# An antibody Fv against a DUF370 domain-containing protein from Bacillota

Target: MFLHLGGDVSVSTKELIAILDMSLTARSGATGEYLKAIREDGLVKDVSGGSPKSIVITDGHVYLSAISPLTLKRRAECGGLPPEGMPEEEV

Starting Fv, with each chain numbered sequentially: VH: QVQLVQSGAEVKKPGSSVKVSCKASGGQSSSLGISWVRQAPGQGLEWMGGIRRKRGRTNYAQKFQGRVTITADESTSTAYMELSSLRSEDTAVYYCARQLNVFIGSLGIWGQGTMVTVSS VL: DIQMTQSPSTLSASVGDRVTITCRASRDIAFFHAWYQQKPGKAPKLLIYLAFKLHSGVPSRFSGSGSGTEFTLTISSLQPDDFATYYCQQPSPNSPLTFGGGTKVEIK

Predicted starting complex, target first:
Amino acid sequence: MFLHLGGDVSVSTKELIAILDMSLTARSGATGEYLKAIREDGLVKDVSGGSPKSIVITDGHVYLSAISPLTLKRRAECGGLPPEGMPEEEV
Amino acid sequence: QVQLVQSGAEVKKPGSSVKVSCKASGGQSSSLGISWVRQAPGQGLEWMGGIRRKRGRTNYAQKFQGRVTITADESTSTAYMELSSLRSEDTAVYYCARQLNVFIGSLGIWGQGTMVTVSS
Amino acid sequence: DIQMTQSPSTLSASVGDRVTITCRASRDIAFFHAWYQQKPGKAPKLLIYLAFKLHSGVPSRFSGSGSGTEFTLTISSLQPDDFATYYCQQPSPNSPLTFGGGTKVEIK
Repeated sequence: MFLHLGGDVSVSTKELIAILDMSLTARSGATGEYLKAIREDGLVKDVSGGSPKSIVITDGHVYLSAISPLTLKRRAECGGLPPEGMPEEEV
Repeated sequence: QVQLVQSGAEVKKPGSSVKVSCKASGGQSSSLGISWVRQAPGQGLEWMGGIRRKRGRTNYAQKFQGRVTITADESTSTAYMELSSLRSEDTAVYYCARQLNVFIGSLGIWGQGTMVTVSS
Repeated sequence: DIQMTQSPSTLSASVGDRVTITCRASRDIAFFHAWYQQKPGKAPKLLIYLAFKLHSGVPSRFSGSGSGTEFTLTISSLQPDDFATYYCQQPSPNSPLTFGGGTKVEIK
């Protein structure tokens, strides 16, 4: 099964590790540093057109998607969703 | 399916060097993202350094900088850790471990460990 | 750079008990956090990564929670196989990896 991320890009739900809210980069310096490090390795693909809402972590790449985390999690519900209690940053 | 198999136990004299090998077997090897972790008798886990996928970039714990060298040979799916200027405090079990995936340094697969004893 | 402090260092418990182990990071690491189990003479075994995700084959009685600087490993009903030492870890991609000092879970 595949999860559509926007920009004609889809990923296998079997490769899906986590779906995070992009707002975490504003609330958490550590999330921003982590994303920057992965980008420097050439492993970030921005498919949001510059307006990301979600950070999608897979086995091979991290994707920035314009589709919200709730929408992506709902679409991925068949066979690939992370457990309840995904981490959240304090606001 | 992937296993990490390390070289056998070693007894070394102070001032010498040891080189431990770590071979990935039992499937397609992505030998990138290997870390070396040691554990002295009765002590906790101590990260020594690692080598990352893609760029071959190494990173060392400050404590071992200048004494440790980590390398990888992709043709043989083998990583190596060499520790020089050995002291008795370097007596420990040395583990190699593979990252769960290329982005997260959580160590999902571990070798069996290599006992290195440094004694005069 | 990042120091990981576990508490308690030793914990006595009985089979069936709910066990909680705490790990504190010296700075915000969001949810980039892992837990390991180690038995004497054996290599460590990954239990939880990304603070909450169970590694393959780990029993569901294990759970992880927390973010930022405070992290918790919980065993909902302790089993005989769970008497071991547990380590927390921050697995940063660009800085030295660090482990906590360990928590030994012993039979009461």

All structures and binding outcomes here were computed by a model, and none was measured.

## The heavy-chain loops and the light-chain rim

Mutant 1 combined VH R55T and F103L with VL A51T and F52Y. VH R55 had rested against target D41, and VH F103 had hydrogen-bonded to target Y34 through its backbone while lying against target I38, L43, G60 and H61. VL F52 had touched target M86 and P87, and VL A51 had no steady partner. Predicted binding was about unchanged, so the starting design remained the baseline. VH L103 kept its predecessor's contacts and added target I57 and V62, suggesting that this hydrophobic patch did not require an aromatic ring.

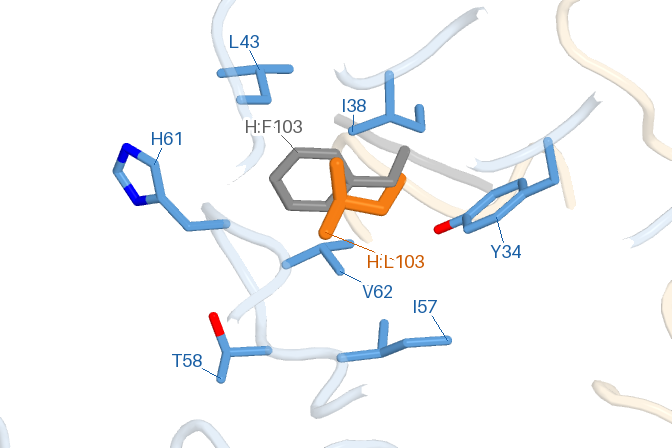
VH F103L near target Y34, I38 and L43, with the old side chain gray, the new one orange and target residues blue. These views use one predicted model apiece and draw its polar contacts as dashes; some don't hold up in repeat predictions, and the text doesn't count them.

Mutant 2 carried VL A30T, Y49W, L50R and N94W. VL A30 had grazed target S28, A30 and T31, VL Y49 and L50 had brushed target I17, and VL N94 had been free. It was a poorer predicted binder. The pose shifted, with VL R50 hydrogen-bonding to the target E84 backbone and VL W94 meeting target A30 and Y34. The larger side chains may have displaced the Fv.

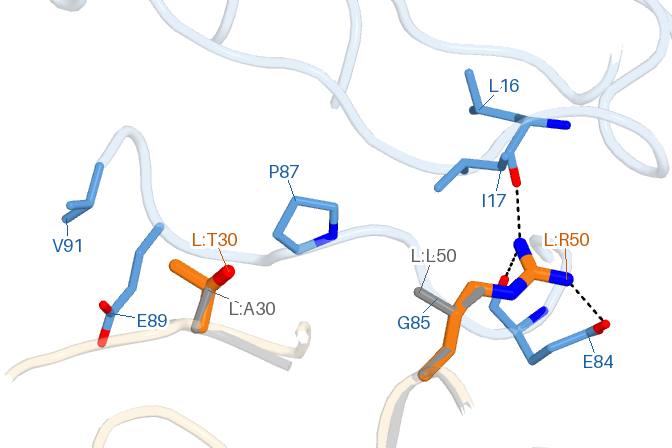
VL L50R and A30T near target I17, E84 and E89, with the old binder overlaid on the new pose.

Mutant 3 paired VL F52Y, at the contact with target M86 and P87, with VL N94F at an unengaged position. Predicted binding stayed level. VL F94 reached target A30, E33 and Y34, while VL Y52 lost steady contact, so gains and losses may have cancelled.

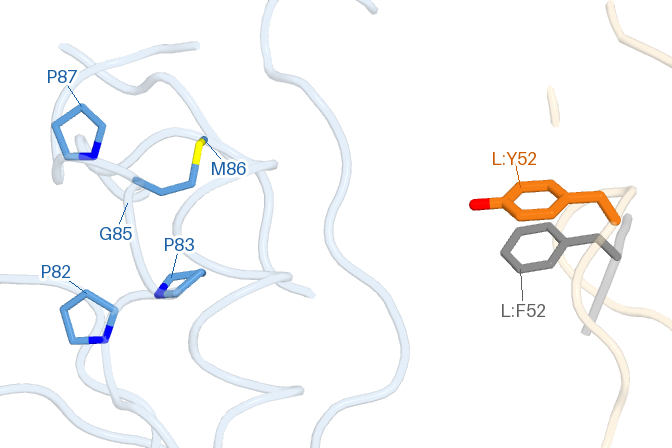
VL F52Y beside target M86 and P87.

Mutant 4 took VL F52Y together with VL R27K, VL N94E and VH K54M. VL R27 had only skimmed target E33, and VH K54 target L43. The result was comparable to the baseline by the score. VL K27 formed a salt bridge with target E33, but VL E94 sat near the like charge of target E40, a possible offset. VL Y52 now met target L81, P82 and P83.

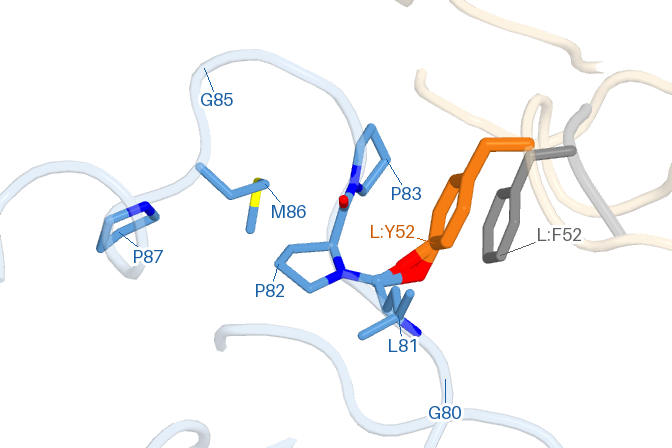
VL F52Y beside target L81, P82 and P83.

## CDR-H3 and CDR-L1

Mutant 5 introduced VH V102P and F103P with VL A30S and F52Y. VH V102 had leaned on target L43, VH F103 had filled the neighboring patch, and VL A30 had lain loosely by target T31. Predicted binding was stronger, and this became the baseline. VH P102 met target D59 and G60, and VH P103 kept the backbone bond to target Y34 while touching target I38, I57 and V62. VL S30 hydrogen-bonded to target T31. Proline's rigidity and serine's hydroxyl may both have helped, but neither was tested alone.

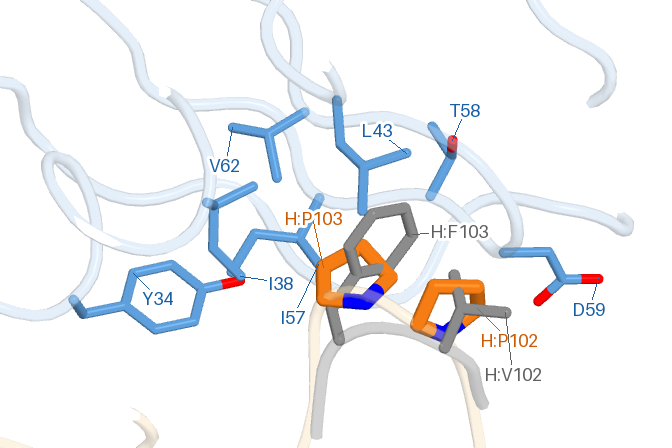
VH V102P and F103P among target Y34, I38, D59 and V62.

In mutant 6, VH N101S replaced a residue that had only brushed target T58 and D59, and VL F32L replaced a ring lying against target T31 and Y34. The pair was predicted to improve binding and was carried forward. VH S101 hydrogen-bonded to the target D59 backbone, and VL L32 still touched target Y34. The shorter serine probably let the loop settle closer, though the leucine may share the credit.

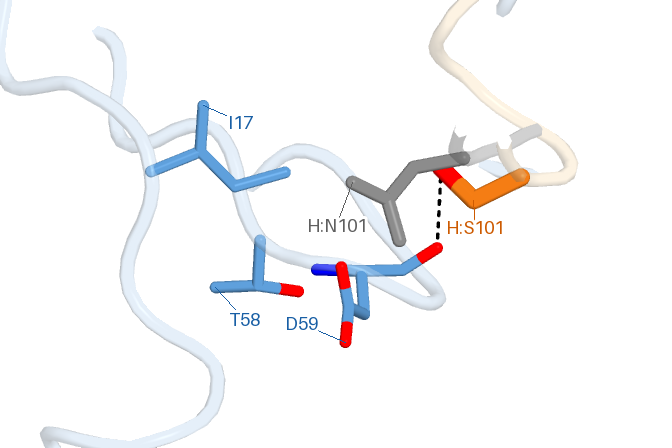
VH N101S beside target T58 and D59.

Mutant 7 applied VH S101Y and P103D to the residues bonded to target D59 and Y34, respectively. Predicted binding was much weaker. Both bonds vanished as the pose moved, and VH D103 ended up near target D41. Charge repulsion and an acid poorly suited to a hydrophobic patch were plausible causes, as was the tyrosine's bulk.

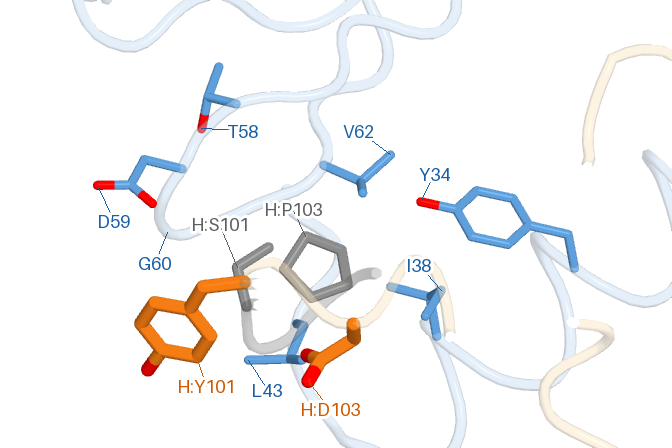
VH S101Y and P103D near target Y34, I38 and D59.

Mutant 8 made VH R52T, where the arginine had formed a salt bridge with target D41, and VL S30R, where the serine had bonded to target T31. It was far inferior by the score, and no reliable binding mode emerged. Either losing the charge pair or crowding the serine's site could have been responsible.

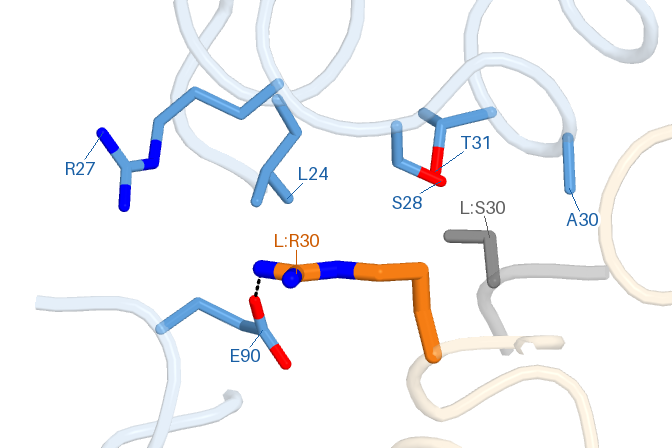
VL S30R near target S28, A30 and T31.

## Around target Y34 and D59

Mutant 9 joined VH P102M with VL P93V. In the baseline, VH P102 had touched target L43, and VL P93 target Y34 and A37. These edits were predicted to impair binding greatly. VH M102 spread across target I38, L43 and V62, but the pose shifted and the bonds to target D59 and Y34 broke. VL V93 retained only target A37. Methionine may have taken space its neighbors needed.

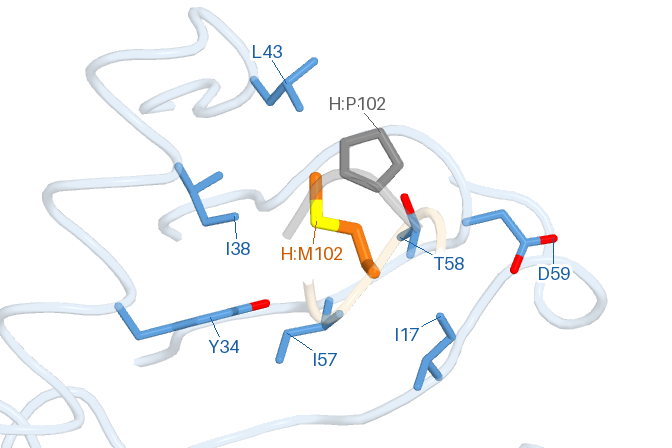
VH P102M near target I38, L43 and D59, with the old binder overlaid on the new pose.

Mutant 10 contained VH R55Y, at a glancing contact with target E40, and VL S30F, at the bond to target T31. It was a much poorer predicted binder. VH Y55 met target D41, and VL F30 lay against target L20, L24, A30 and T31. The pose moved and VL D28 lost its bond to target S28, so the extra packing apparently could not replace the polar contacts.

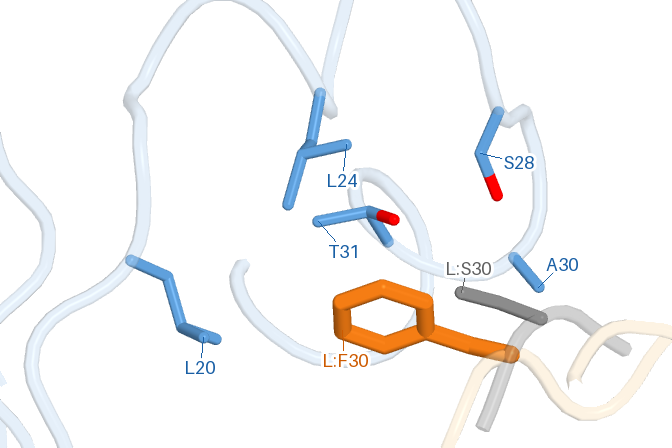
VL S30F among target L20, L24 and T31.

Mutant 11 tested VH S101N, at the bond to target D59, with VL L50G, which removed a side chain lightly touching target I17 and A18. Predicted binding was weaker. VH N101 touched target D59 without bonding, and in the altered pose the VL bonds to target T31 and I17 also disappeared. This fitted a preference for serine at VH 101, although glycine may have loosened CDR-L2.

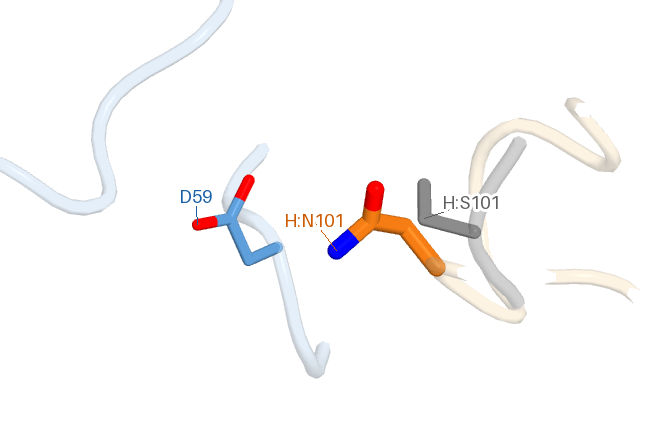
VH S101N beside target D59.

The edits in mutant 12 were VL F31L and L32R. VL F31 had nestled among target L20, T31, Y34 and I57, with VL L32 also against target Y34. Predicted binding was far weaker, and the model could not place the Fv with confidence. Shrinking the ring while adding a charge probably suited this largely nonpolar surface poorly.

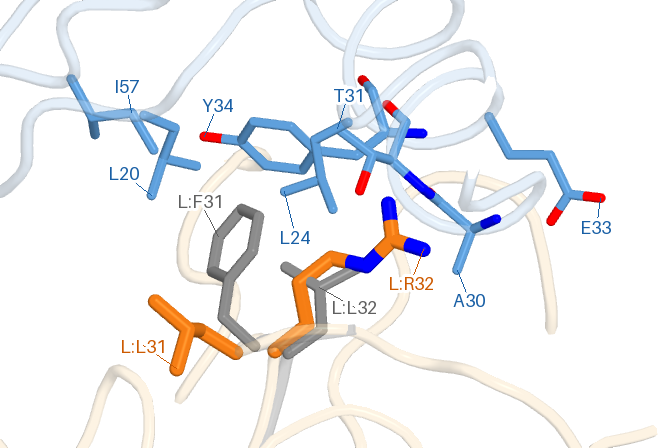
VL F31L and L32R near target L20, Y34 and I57, with the mutant overlaid on the earlier pose.

Mutant 13 combined VH S101N and P102M, at the contacts with target D59 and L43. It proved markedly inferior by the score. VH N101 kept the bond to target D59, and VH M102 reached widely into the hydrophobic patch. However, the pose shifted and VH P103 lost target Y34, D59 and G60, again suggesting that methionine displaced its neighbor.

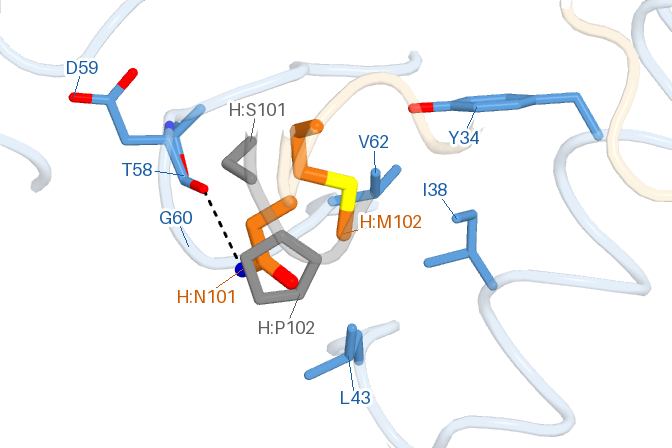
VH S101N and P102M near target Y34, L43 and D59, with the old binder overlaid on the new pose.

## The target surface from Y34 to L43

Mutant 14 carried VH K54V, R55N and P102H with VL S30N. VH K54 had lacked a steady partner, VH R55 had grazed target E40, VH P102 had touched target L43, and VL S30 had bonded to target T31. The set was predicted to impair binding severely. VH V54 and H102 both met target L43, and VL N30 bonded to target S28 and T31. VH S101 nevertheless lost target D59, perhaps because the adjacent proline no longer shaped the loop.

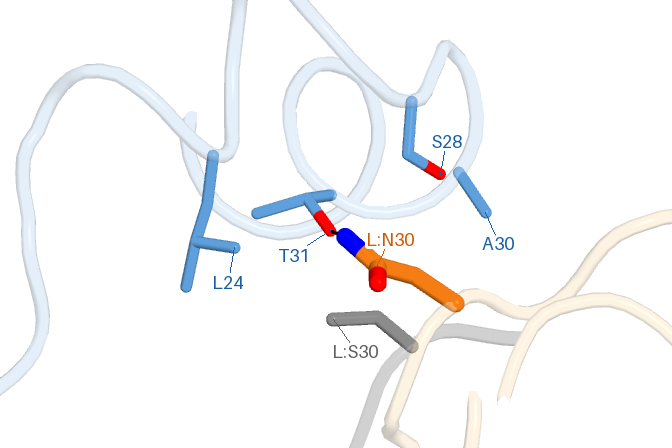
VL S30N beside target S28 and T31.

Mutant 15 made VH K54I and S106G, both at positions without steady target contact. It was a poorer predicted binder. VH I54 gained target D41 and L43, while VH P103 slipped off target D59. The contacts did not clearly explain this outcome.

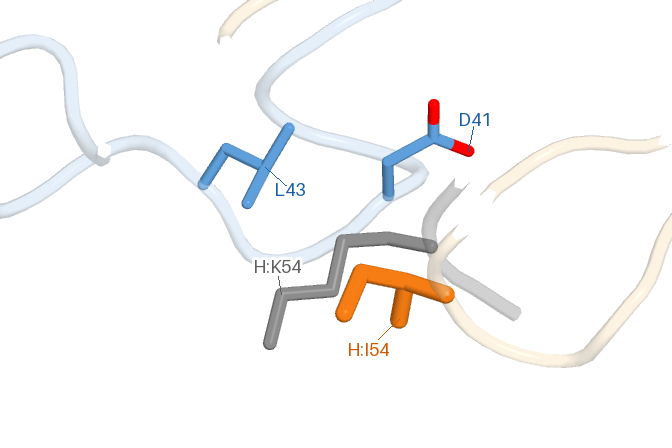
VH K54I beside target D41 and L43.

Mutant 16 used VH P102N and VL L32A, replacing residues that had touched target L43 and Y34, respectively. Predicted binding was much weaker. VH N102 made a backbone-to-backbone bond with target D59, but the pose moved and VH P103 left target D59 and G60. VL A32 seemed too short to reach target Y34.

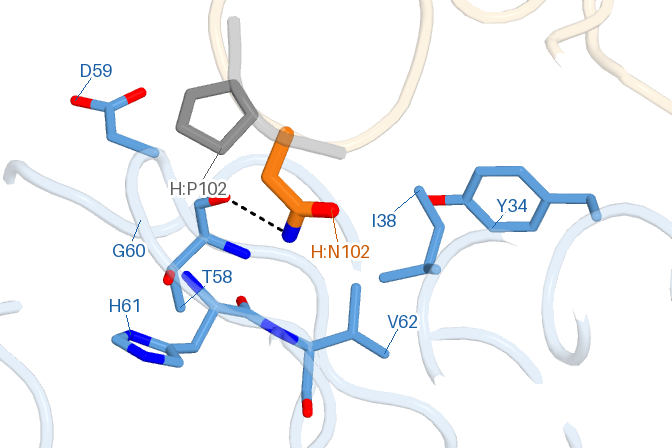
VH P102N near target D59, G60 and H61.

Mutant 17 paired VL K53V with VL P93L. The lysine had touched target I17 and bonded to its backbone, and the proline had rested on target Y34 and A37. This was a better predicted binder and became the baseline. VL V53 kept the packing without the bond, while VL L93 extended to target I38. Leucine probably covered the helix more fully than proline or the shorter valine tried earlier, though its contribution was not isolated.

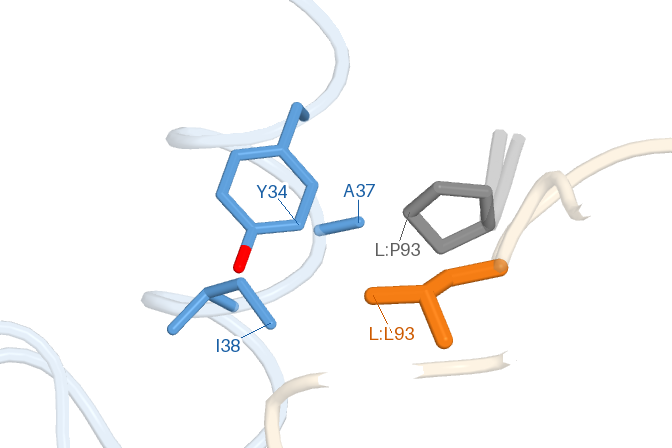
VL P93L against target Y34, A37 and I38.

## What this target wants from a binder

Mutant 17 was the best design overall: VH: QVQLVQSGAEVKKPGSSVKVSCKASGGQSSSLGISWVRQAPGQGLEWMGGIRRKRGRTNYAQKFQGRVTITADESTSTAYMELSSLRSEDTAVYYCARQLSPPIGSLGIWGQGTMVTVSS VL: DIQMTQSPSTLSASVGDRVTITCRASRDISFLHAWYQQKPGKAPKLLIYLAYVLHSGVPSRFSGSGSGTEFTLTISSLQPDDFATYYCQQPSLNSPLTFGGGTKVEIK

It carried VH N101S, V102P and F103P with VL A30S, F32L, F52Y, K53V and P93L. Its predicted binding was far stronger than the starting design's, with moderate confidence in the modelled interface.

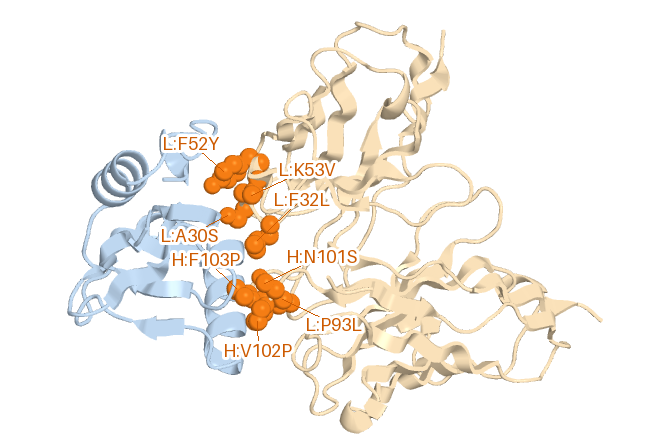
The final complex, with the target pale blue, the binder pale orange and side chains changed from the start as orange spheres.

The predictions favored a compact CDR-H3: serine at VH 101 for the target D59 backbone, then prolines at VH 102 and 103 to meet target L43 and preserve the backbone bond to target Y34. They also favored nonpolar VL side chains, with F31 against target L20 and I57, L32 and L93 against target Y34, and V53 against target I17. The preferred polar anchors were a small hydroxyl at VL 30 for target T31 and arginine at VH 52 for target D41.

The predictions argued against bulk at VH 101 or VL 30, replacing VH P102, and charge at VH 103 or VL 32. Every edit came with others, so these preferences remained inferences. Added contacts were generally not worth having when they shifted the pose or cost the established hydrogen bonds to target Y34 and D59.